The target is a bacterial steroid delta-isomerase.

Target sequence: MTDGASQGAMKAALQAYVDGINRGDAQAVIALFADDAVIEDPVGTPPKRGREIIDWFHQAVAMGAHLVPIGPPRGSHGNAAALAFIVTTDWEGERTSIHSLDTCLFDGMGKIVELKG

Starting nanobody, numbered sequentially along the chain: EVQLLESGGGEVQPGGSLRLSCAASGFTFSNAAMHWYRQAPGKQREWVSTITHNGKKVYASSVKGRFTISRDNAKNTLYLQMSSLRAEDTAVYYCAKLISPFGFGEDNRYWGQGTLVTVKP

In silico complex, binder last:
């Protein structure tokens, strides 16, 4: 199949990403990614692949990251979608937060093949 | 000033064990998550394990079941008990503390000098 994922499927995947992080379910988040996916987050840092992605999400969930979406997921006419959100955590006794924007590319199976933040 | 000093590295036979230590100063150790990383020759540093301030432990898939992270807050010391060591565990091991909760990459970490672990062929 040469068609990309639909806008609805891409938006649902981004919502599932947020939901998985927020409930502490690293396996559910990892399952959203293609086996050959690349994460570059933040942009300009060495990309993560394979086992690095798996370990990264287990670490993020263990550290208690929580995502609050800023508006709905945004689609495109192609295979790209994006989501803006606030990342919050309790850092050494203090609640801290940062605004972030993730962009994702999807394969024809609806899996994330590239995430940039 | 944050300082991290690793020790306990050395040579070991396959299947053997080592305990690494990291003496920490310059911050409130009991409030911080602490991390172990390692760097094999010719490779980028990779995450090994994390222990949170309240003792939750997380491991990279390559070491889970063989390595145990622990901390002694009274001594400001982080530990890594390594067992069932394999040739692929040969690396310089570093302890690390994040500088900020949202930064990424090597620039967002305080690093120790590292301690070499060599698993003989």
């Amino acid at each position: 199949m040469t068609d990309g994922a639909s806008q609805g499927a891409m938006k649902a995947a981004l919502q599932a990403y947020v939901d998985g992080i927020n409930r502490g379910d690293a396996q559910a988040v990892i399952a959203l990614f293609a086996d050959d996916a690349v994460i570059e987050d933040p942009v300009g840092t060495p990309p993560k692949r394979g086992r690095e992605i798996i370990d990264w999400f287990h670490q993020a969930v263990a550290m208690g990251a929580h995502l609050v979406p800023i508006g709905p997921p945004r689609g495109s006419h192609g295979n790209a979608a994006a989501l803006a959100f606030i990342v919050t955590t309790d850092w050494e006794g203090e609640r801290t937060s940062i605004h972030s924007l993730d962009t994702c590319l999807f394969d024809g199976m609806g899996k994330i093949v590239e995430l940039k933040g | 000033e944050v300082q991290l000093l690793e020790s306990g590295g050395g040579e070991v036979q396959p299947g053997g064990s080592l305990r690494l230590s990291c003496a920490a100063s310059g911050f409130t150790f009991s409030n911080a998550a602490m991390h172990w990383y390692r760097q094999a020759p010719g490779k980028q540093r990779e995450w090994v394990s994390t222990i949170t301030h309240n003792g939750k432990k997380v491991y990279a898939s390559s070491v889970k079941g063989r390595f145990t992270i622990s901390r002694d807050n009274a001594k400001n010391t982080l530990y890594l008990q390594m067992s069932s060591l394999r040739a692929e565990d040969t690396a310089v091991y570093y302890c690390a503390k994040l500088i900020s909760p949202f930064g990424f990459g090597e620039d967002n970490r305080y690093w120790g000098q590292g301690t070499l672990v060599t698993v003989k062929p």

Nothing here is measured in a lab: every structure and every effect on binding is a computed prediction.

## Mutant 1: P101L

P101L, in the binder's CDR3 loop, is predicted to bind far worse than the start. Pro101 rests against the target's Thr89 and Trp91. The leucine version cannot be placed reliably on the target, so there are no new contacts to compare. Proline restricts the backbone and may be holding the loop in shape. The start remains the working design.

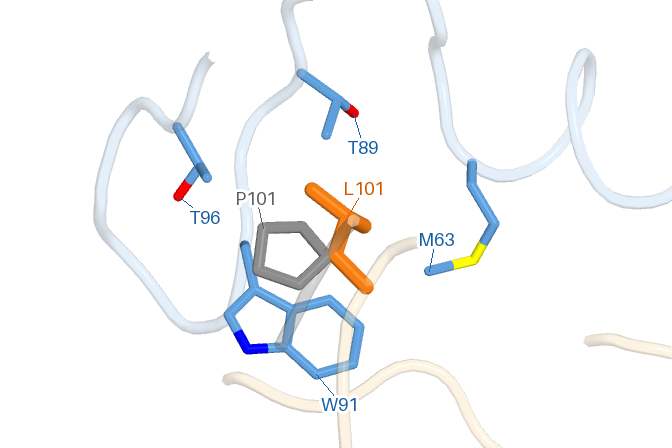
P101L beside target Met63, Thr89, Trp91 and Thr96, with the old side chain in gray, the new one in orange and target residues in blue. In every panel, a dashed line is a polar contact in that particular model; the text follows the consensus of the predictions, so the two can differ.

## Mutant 2: A33T and G103N

Together, A33T in CDR1 and G103N in CDR3 are predicted to bind better. Gly103 has no stable partner, whereas Asn103 lies against target Pro42 and Trp56. Thr33 only grazes target Met63, which Ala33 packs against. Binder Leu98 also gains contact with Met63, and binder Phe104 with target Gln59 and Ala60. CDR3 seems to fit more closely, though this pair alone cannot show which mutation is responsible. Both enter the working design.

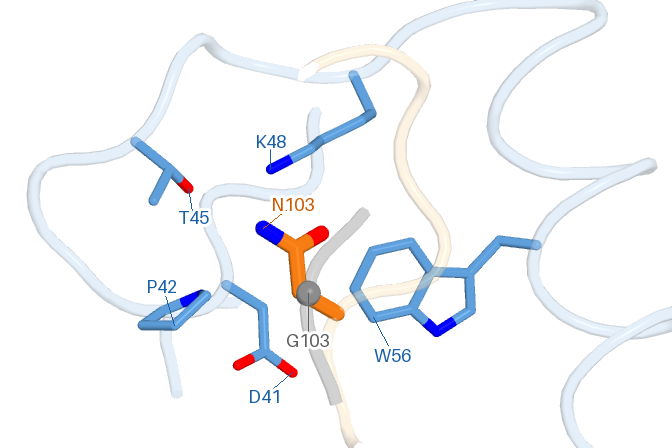
G103N, with the old binder laid onto the new pose, near target Pro42 and Trp56.

## Mutant 3: N31R and R109M

With N31R in CDR1 and R109M in CDR3, predicted binding is essentially unchanged. Arg31 meets target Glu92 as the asparagine does, while Met109 gives up the hydrogen bond from Arg109 to target Gln59. Binder Glu46 loses target Arg51, and binder Asp107 loses target Pro46 and Lys48. The contacts do not explain why these losses cost so little. Neither mutation is kept.

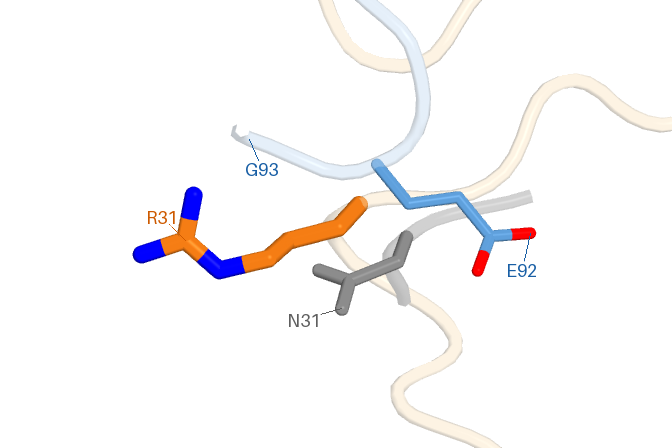
N31R beside target Glu92 and Gly93.

## Mutant 4: F102N and D107N

The CDR3 pair F102N and D107N is predicted to bind worse and is dropped. Phe102 spans target strand residues Val87 to Thr89 and Thr96 to Ile98, of which the small, polar Asn102 reaches only Ile98. Asp107 packs against target Pro46 and forms a salt bridge with Lys48, whereas neutral Asn107 merely brushes target Thr45. Lost aromatic packing, lost charge pairing or both could account for the decline.

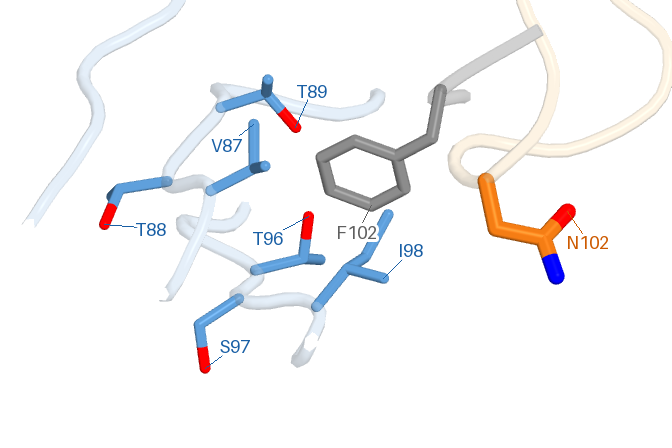
F102N among target Val87, Thr88, Thr89, Thr96, Ser97 and Ile98.

## Mutant 5: N31R and P101L

Combining N31R with P101L makes predicted binding far worse. Arg31 adds a backbone hydrogen bond with target Gly93, and Leu101 reaches target Thr89, Thr96 and Ile98 as well as Trp91. However, the binder shifts, and its Phe102 loses target Val87 and Thr89. Given its effect alone, P101L is the likelier cause, perhaps by displacing its aromatic neighbor. The working design stands.

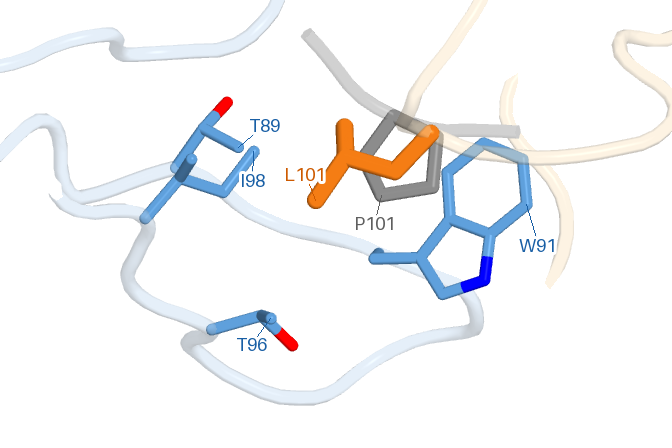
P101L beside target Thr89, Trp91, Thr96 and Ile98.

## Mutant 6: L98R

L98R in CDR3 is predicted to bind worse than the working design and is set aside. Leucine and arginine both pack against target Met63 and Trp91, so the contacts show no clear cause. One possibility is that arginine brings a charge to this nonpolar patch without finding a polar partner in this design.

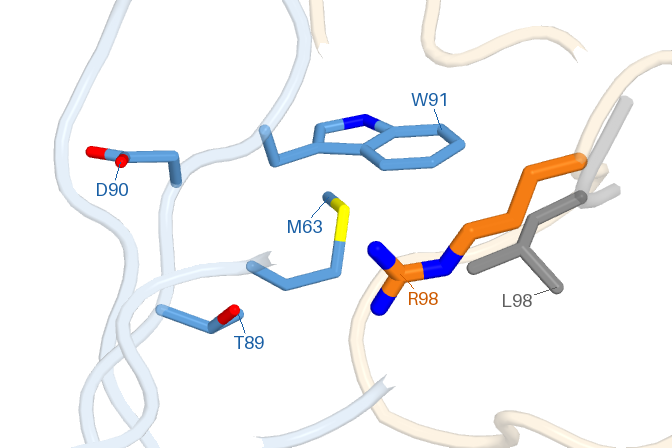
L98R beside target Met63, Thr89, Asp90 and Trp91.

## Mutant 7: N103S

Predicted binding worsens with N103S. Serine holds neither target Pro42 nor Trp56, and binder Phe104 loses target Gln59 and Ala60, undoing contacts that appear in mutant 2. This single mutation supports a role for Asn103 itself, which probably both packs against the target and positions its neighbor. The asparagine stays.

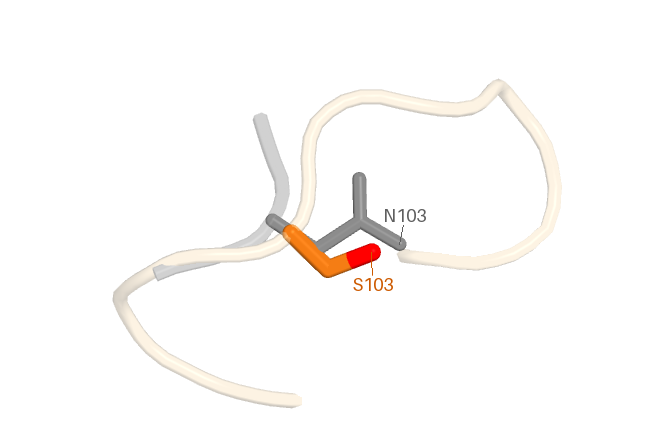
N103S, with the old binder laid onto the new pose and no target residue near enough to draw.

## Mutant 8: H53S and D107V

A mutant carrying H53S in CDR2 and D107V in CDR3 is predicted to bind worse. His53 sits against target Gly93, and Asp107 engages target Pro46 and Lys48, but neither replacement keeps a lasting contact. Valine cannot form the salt bridge, although that loss cannot be separated from the loss of the histidine ring. Both mutations are discarded.

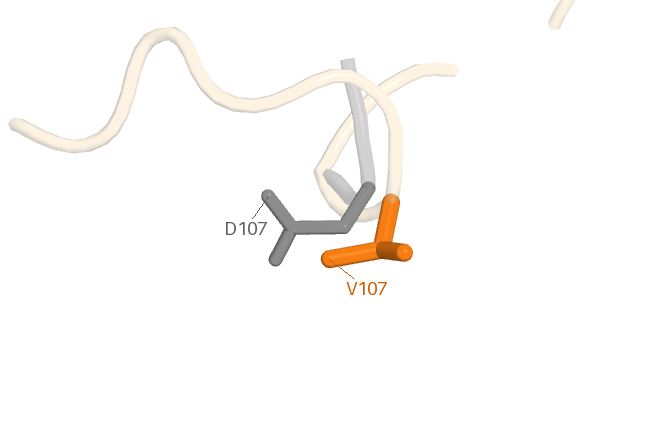
D107V, with the old binder laid onto the new pose and no target residue within drawing range.

## Mutant 9: E106P and R109M

With E106P and R109M, both in CDR3, the nanobody is predicted to bind better. Glu106 hardly reaches target Glu52, while Pro106 packs against it. Proline may help by removing repulsion between two acids or by stiffening the loop. Met109 only skims target Gln59, giving up the hydrogen bond made by Arg109, and binder Trp47 also leaves Gln59. Neither mutation is tested alone, and both join the working design.

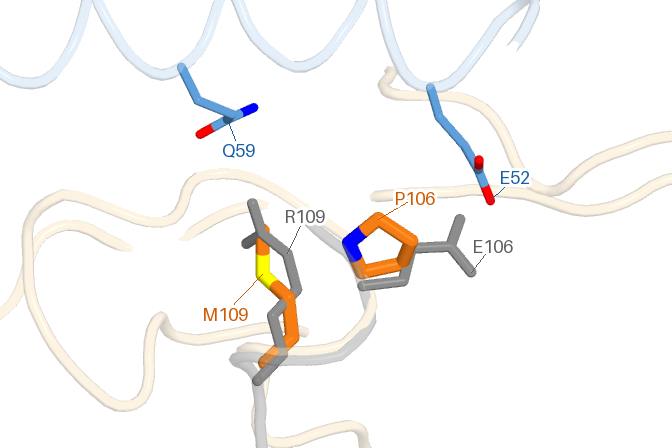
E106P and R109M with target Glu52 and Gln59.

## Mutant 10: N103F and F104Y

N103F with F104Y is predicted to bind far worse and is not kept. Phe103 retains target Pro42 but loses Trp56. Tyr104 holds target Ala60 and Met63 and makes a backbone hydrogen bond with Trp56, yet no longer packs against Trp56 or Gln59. Binder His35 and Gln44 also lose their hydrogen bonds to target Gln59 and Arg51, respectively. The added bulk may unseat the loop.

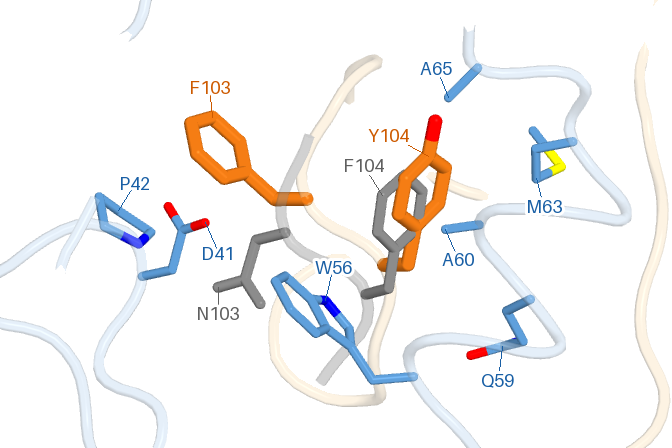
F104Y and N103F near target Pro42, Trp56, Gln59, Ala60 and Met63.

## Mutant 11: F102L and G105Q

Predicted binding is far worse after F102L and G105Q. Leu102 touches target Ala65 and Thr89 but abandons the rest of the strand surface covered by phenylalanine. Gln105 makes only glancing contacts, as Gly105 does. Hydrophobicity alone may be insufficient at position 102, or the loop may need glycine's backbone freedom at 105. Neither mutation is carried forward.

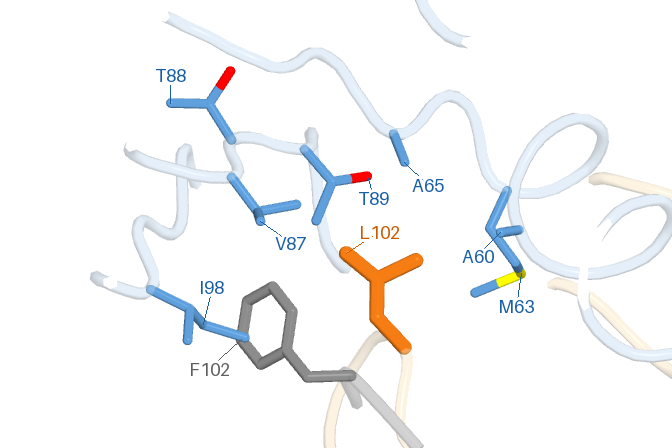
F102L near target Ala65, Val87, Thr88, Thr89 and Ile98.

## Mutant 12: I99M and F104L

The CDR3 mutations I99M and F104L give a design that is predicted to bind worse. Position 99 stays at the edge of target Trp91 with either side chain. Leu104 keeps target Ala60 and Met63 but loses Trp56 and Gln59, suggesting that a broad ring covers this helical surface better. An effect of I99M cannot be excluded, and the pair is dropped.

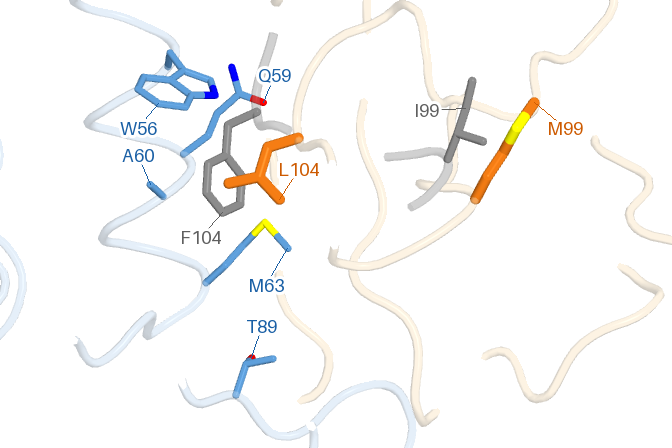
F104L and I99M with target Trp56, Gln59, Ala60, Met63 and Thr89.

## Mutant 13: T33V and N103F

Pairing T33V with N103F leaves predicted binding far worse, so neither is adopted. Valine resembles threonine in shape and preserves the contact with target Met63. Phe103 keeps target Pro42 but trades Trp56 for target Ile98. The hydrogen bonds from binder His35 and Gln44 disappear again. A poor fit at 103 is plausible, though it is not isolated here.

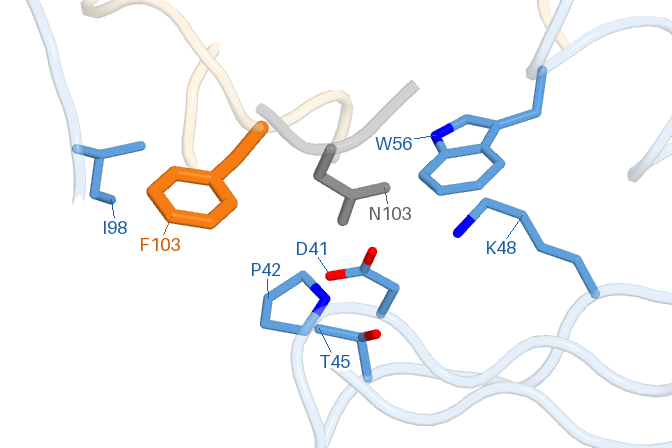
N103F among target Asp41, Pro42, Thr45, Lys48, Trp56 and Ile98.

## Mutant 14: N103Y and F104T

The N103Y and F104T mutant is predicted to bind far worse. Tyr103 holds target Pro42 without Trp56, and the short Thr104 only brushes target Trp56, Gln59 and Met63. The binder moves on the target, probably because both positions lose their grip on the helix. The working design is unchanged.

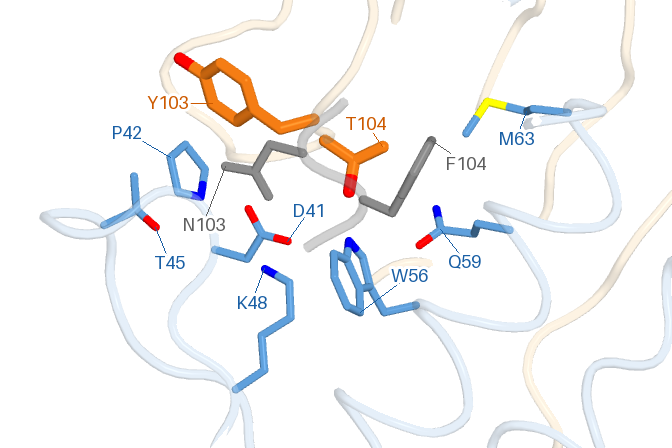
F104T and N103Y near target Pro42, Trp56, Gln59 and Met63.

## Mutant 15: N103M

On its own, N103M is predicted to bind far worse. Like the aromatic replacements, methionine keeps target Pro42 and loses Trp56. Binder His35, Gln44 and Trp47 lose hydrogen bonds as well. Since the smaller serine also fares worse, the site appears to favor asparagine's particular size and polar amide, and Asn103 is retained.

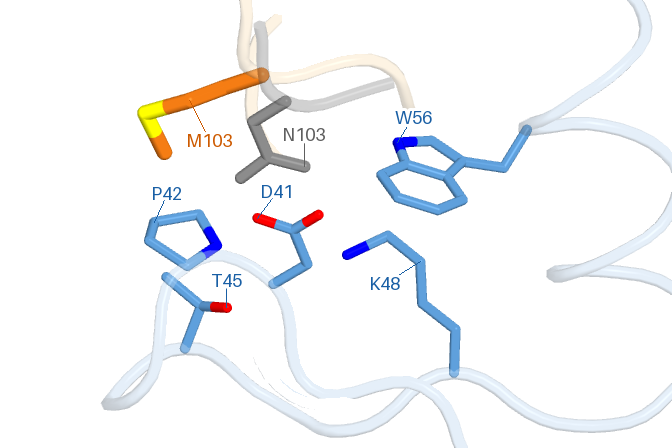
N103M among target Asp41, Pro42, Thr45, Lys48 and Trp56.

## Mutant 16: I99W and S100R

Introducing I99W and S100R into CDR3 makes predicted binding far worse. Old and new side chains alike scarcely touch target Trp91, so local contacts do not explain the result. The binder shifts, however, and its Gln44 and Glu46 lose contacts with target Arg51. Two bulky residues may reshape the loop without adding useful packing. Both are rejected.

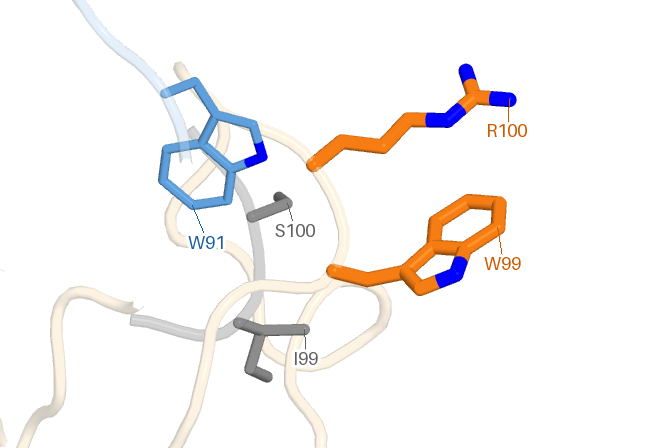
S100R and I99W beside target Trp91.

## Mutant 17: P101R

P101R is predicted to bind far worse. Arginine keeps target Trp91, adds target Thr96 and Ile98, and hydrogen bonds to the backbone of target Ser97, but binder His35 and Gln44 lose their hydrogen bonds. As with leucine, extra local contact does not compensate for removing proline, whose value probably lies in loop geometry. Pro101 stays.

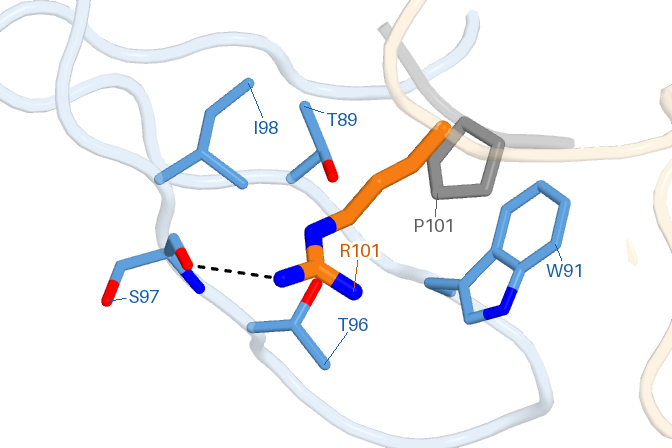
P101R beside target Thr89, Trp91, Thr96, Ser97 and Ile98.

## Mutant 18: L98R

L98R, now in a working design containing Pro106 and Met109, is predicted to bind better and is kept. Arg98 retains target Trp91 and exchanges leucine's contact with Met63 for packing and a hydrogen bond with target Gln59. In mutant 6, it finds no such partner. That mutant comes from a design in which binder Arg109 bonds to Gln59, so R109M may have freed the site, although E106P could also contribute.

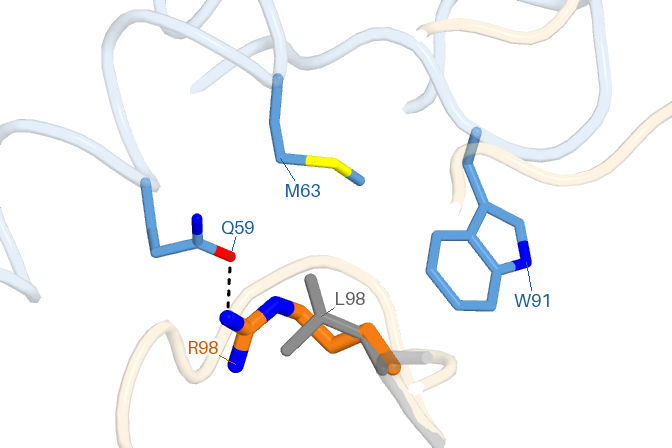
L98R with target Gln59, Met63 and Trp91.

## Mutant 19: R98D and P106L

With R98D and P106L, the design is predicted to bind far worse. The short, acidic Asp98 keeps target Trp91 but loses Gln59, and Leu106 does not maintain proline's contact with target Glu52. Hydrogen bonds from binder His35 and Gln44 vanish too. Either mutation could drive the decline, and neither is kept.

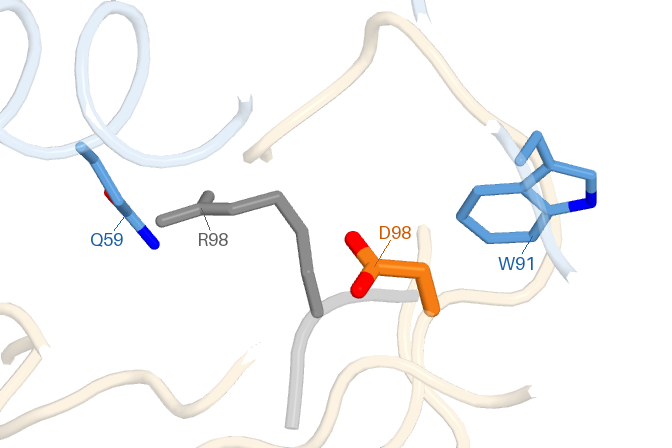
R98D beside target Gln59 and Trp91.

## The final design

The best design is mutant 18, carrying A33T, L98R, G103N, E106P and R109M. It is predicted to bind far better than the start, and its interface is modelled with confidence.

Final sequence: EVQLLESGGGEVQPGGSLRLSCAASGFTFSNATMHWYRQAPGKQREWVSTITHNGKKVYASSVKGRFTISRDNAKNTLYLQMSSLRAEDTAVYYCAKRISPFNFGPDNMYWGQGTLVTVKP

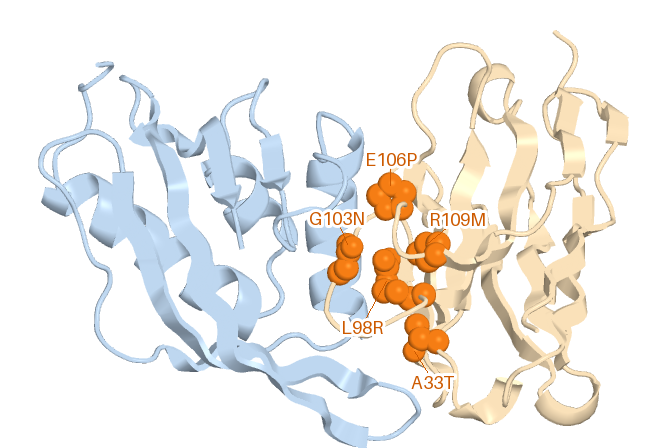
The final complex, with the target in pale blue, the binder in pale orange and side chains that differ from the start as orange spheres.

## What this target wants

The predictions favor a CDR3 with two aromatic anchors: Phe102 across the target strands around Val87, Thr89 and Ile98, and Phe104 on the helical surface of Trp56, Gln59, Ala60 and Met63. Every mutant replacing either fares worse, though always with a second mutation present. Single mutations give firmer support to a rigid Pro101 beside target Trp91 and a compact, polar Asn103 against target Pro42 and Trp56.

Around this core, the predictions favor matched polar partners. Target Gln59 takes hydrogen bonds from binder His35, Thr50 and Arg98, with the arginine helping only in the design that carries Pro106 and Met109. An uncharged Pro106 sits against target Glu52. Binder Glu46, Lys97 and Asp107 form salt bridges with target Arg51, Glu92 and Lys48, respectively. The binder's framework adds hydrogen bonds from Gln44 to the backbone of target Arg49 and Arg51, and from Trp47 to target Asp55.

The predictions argue against replacing binder Pro101, shrinking either phenylalanine, making position 103 smaller or bulkier, or enlarging 99 and 100 together. More tentatively, they favor keeping the charge on Asp107. A new local contact is a poor guide by itself, because several mutants gain one while losing contacts elsewhere and are predicted to bind far worse.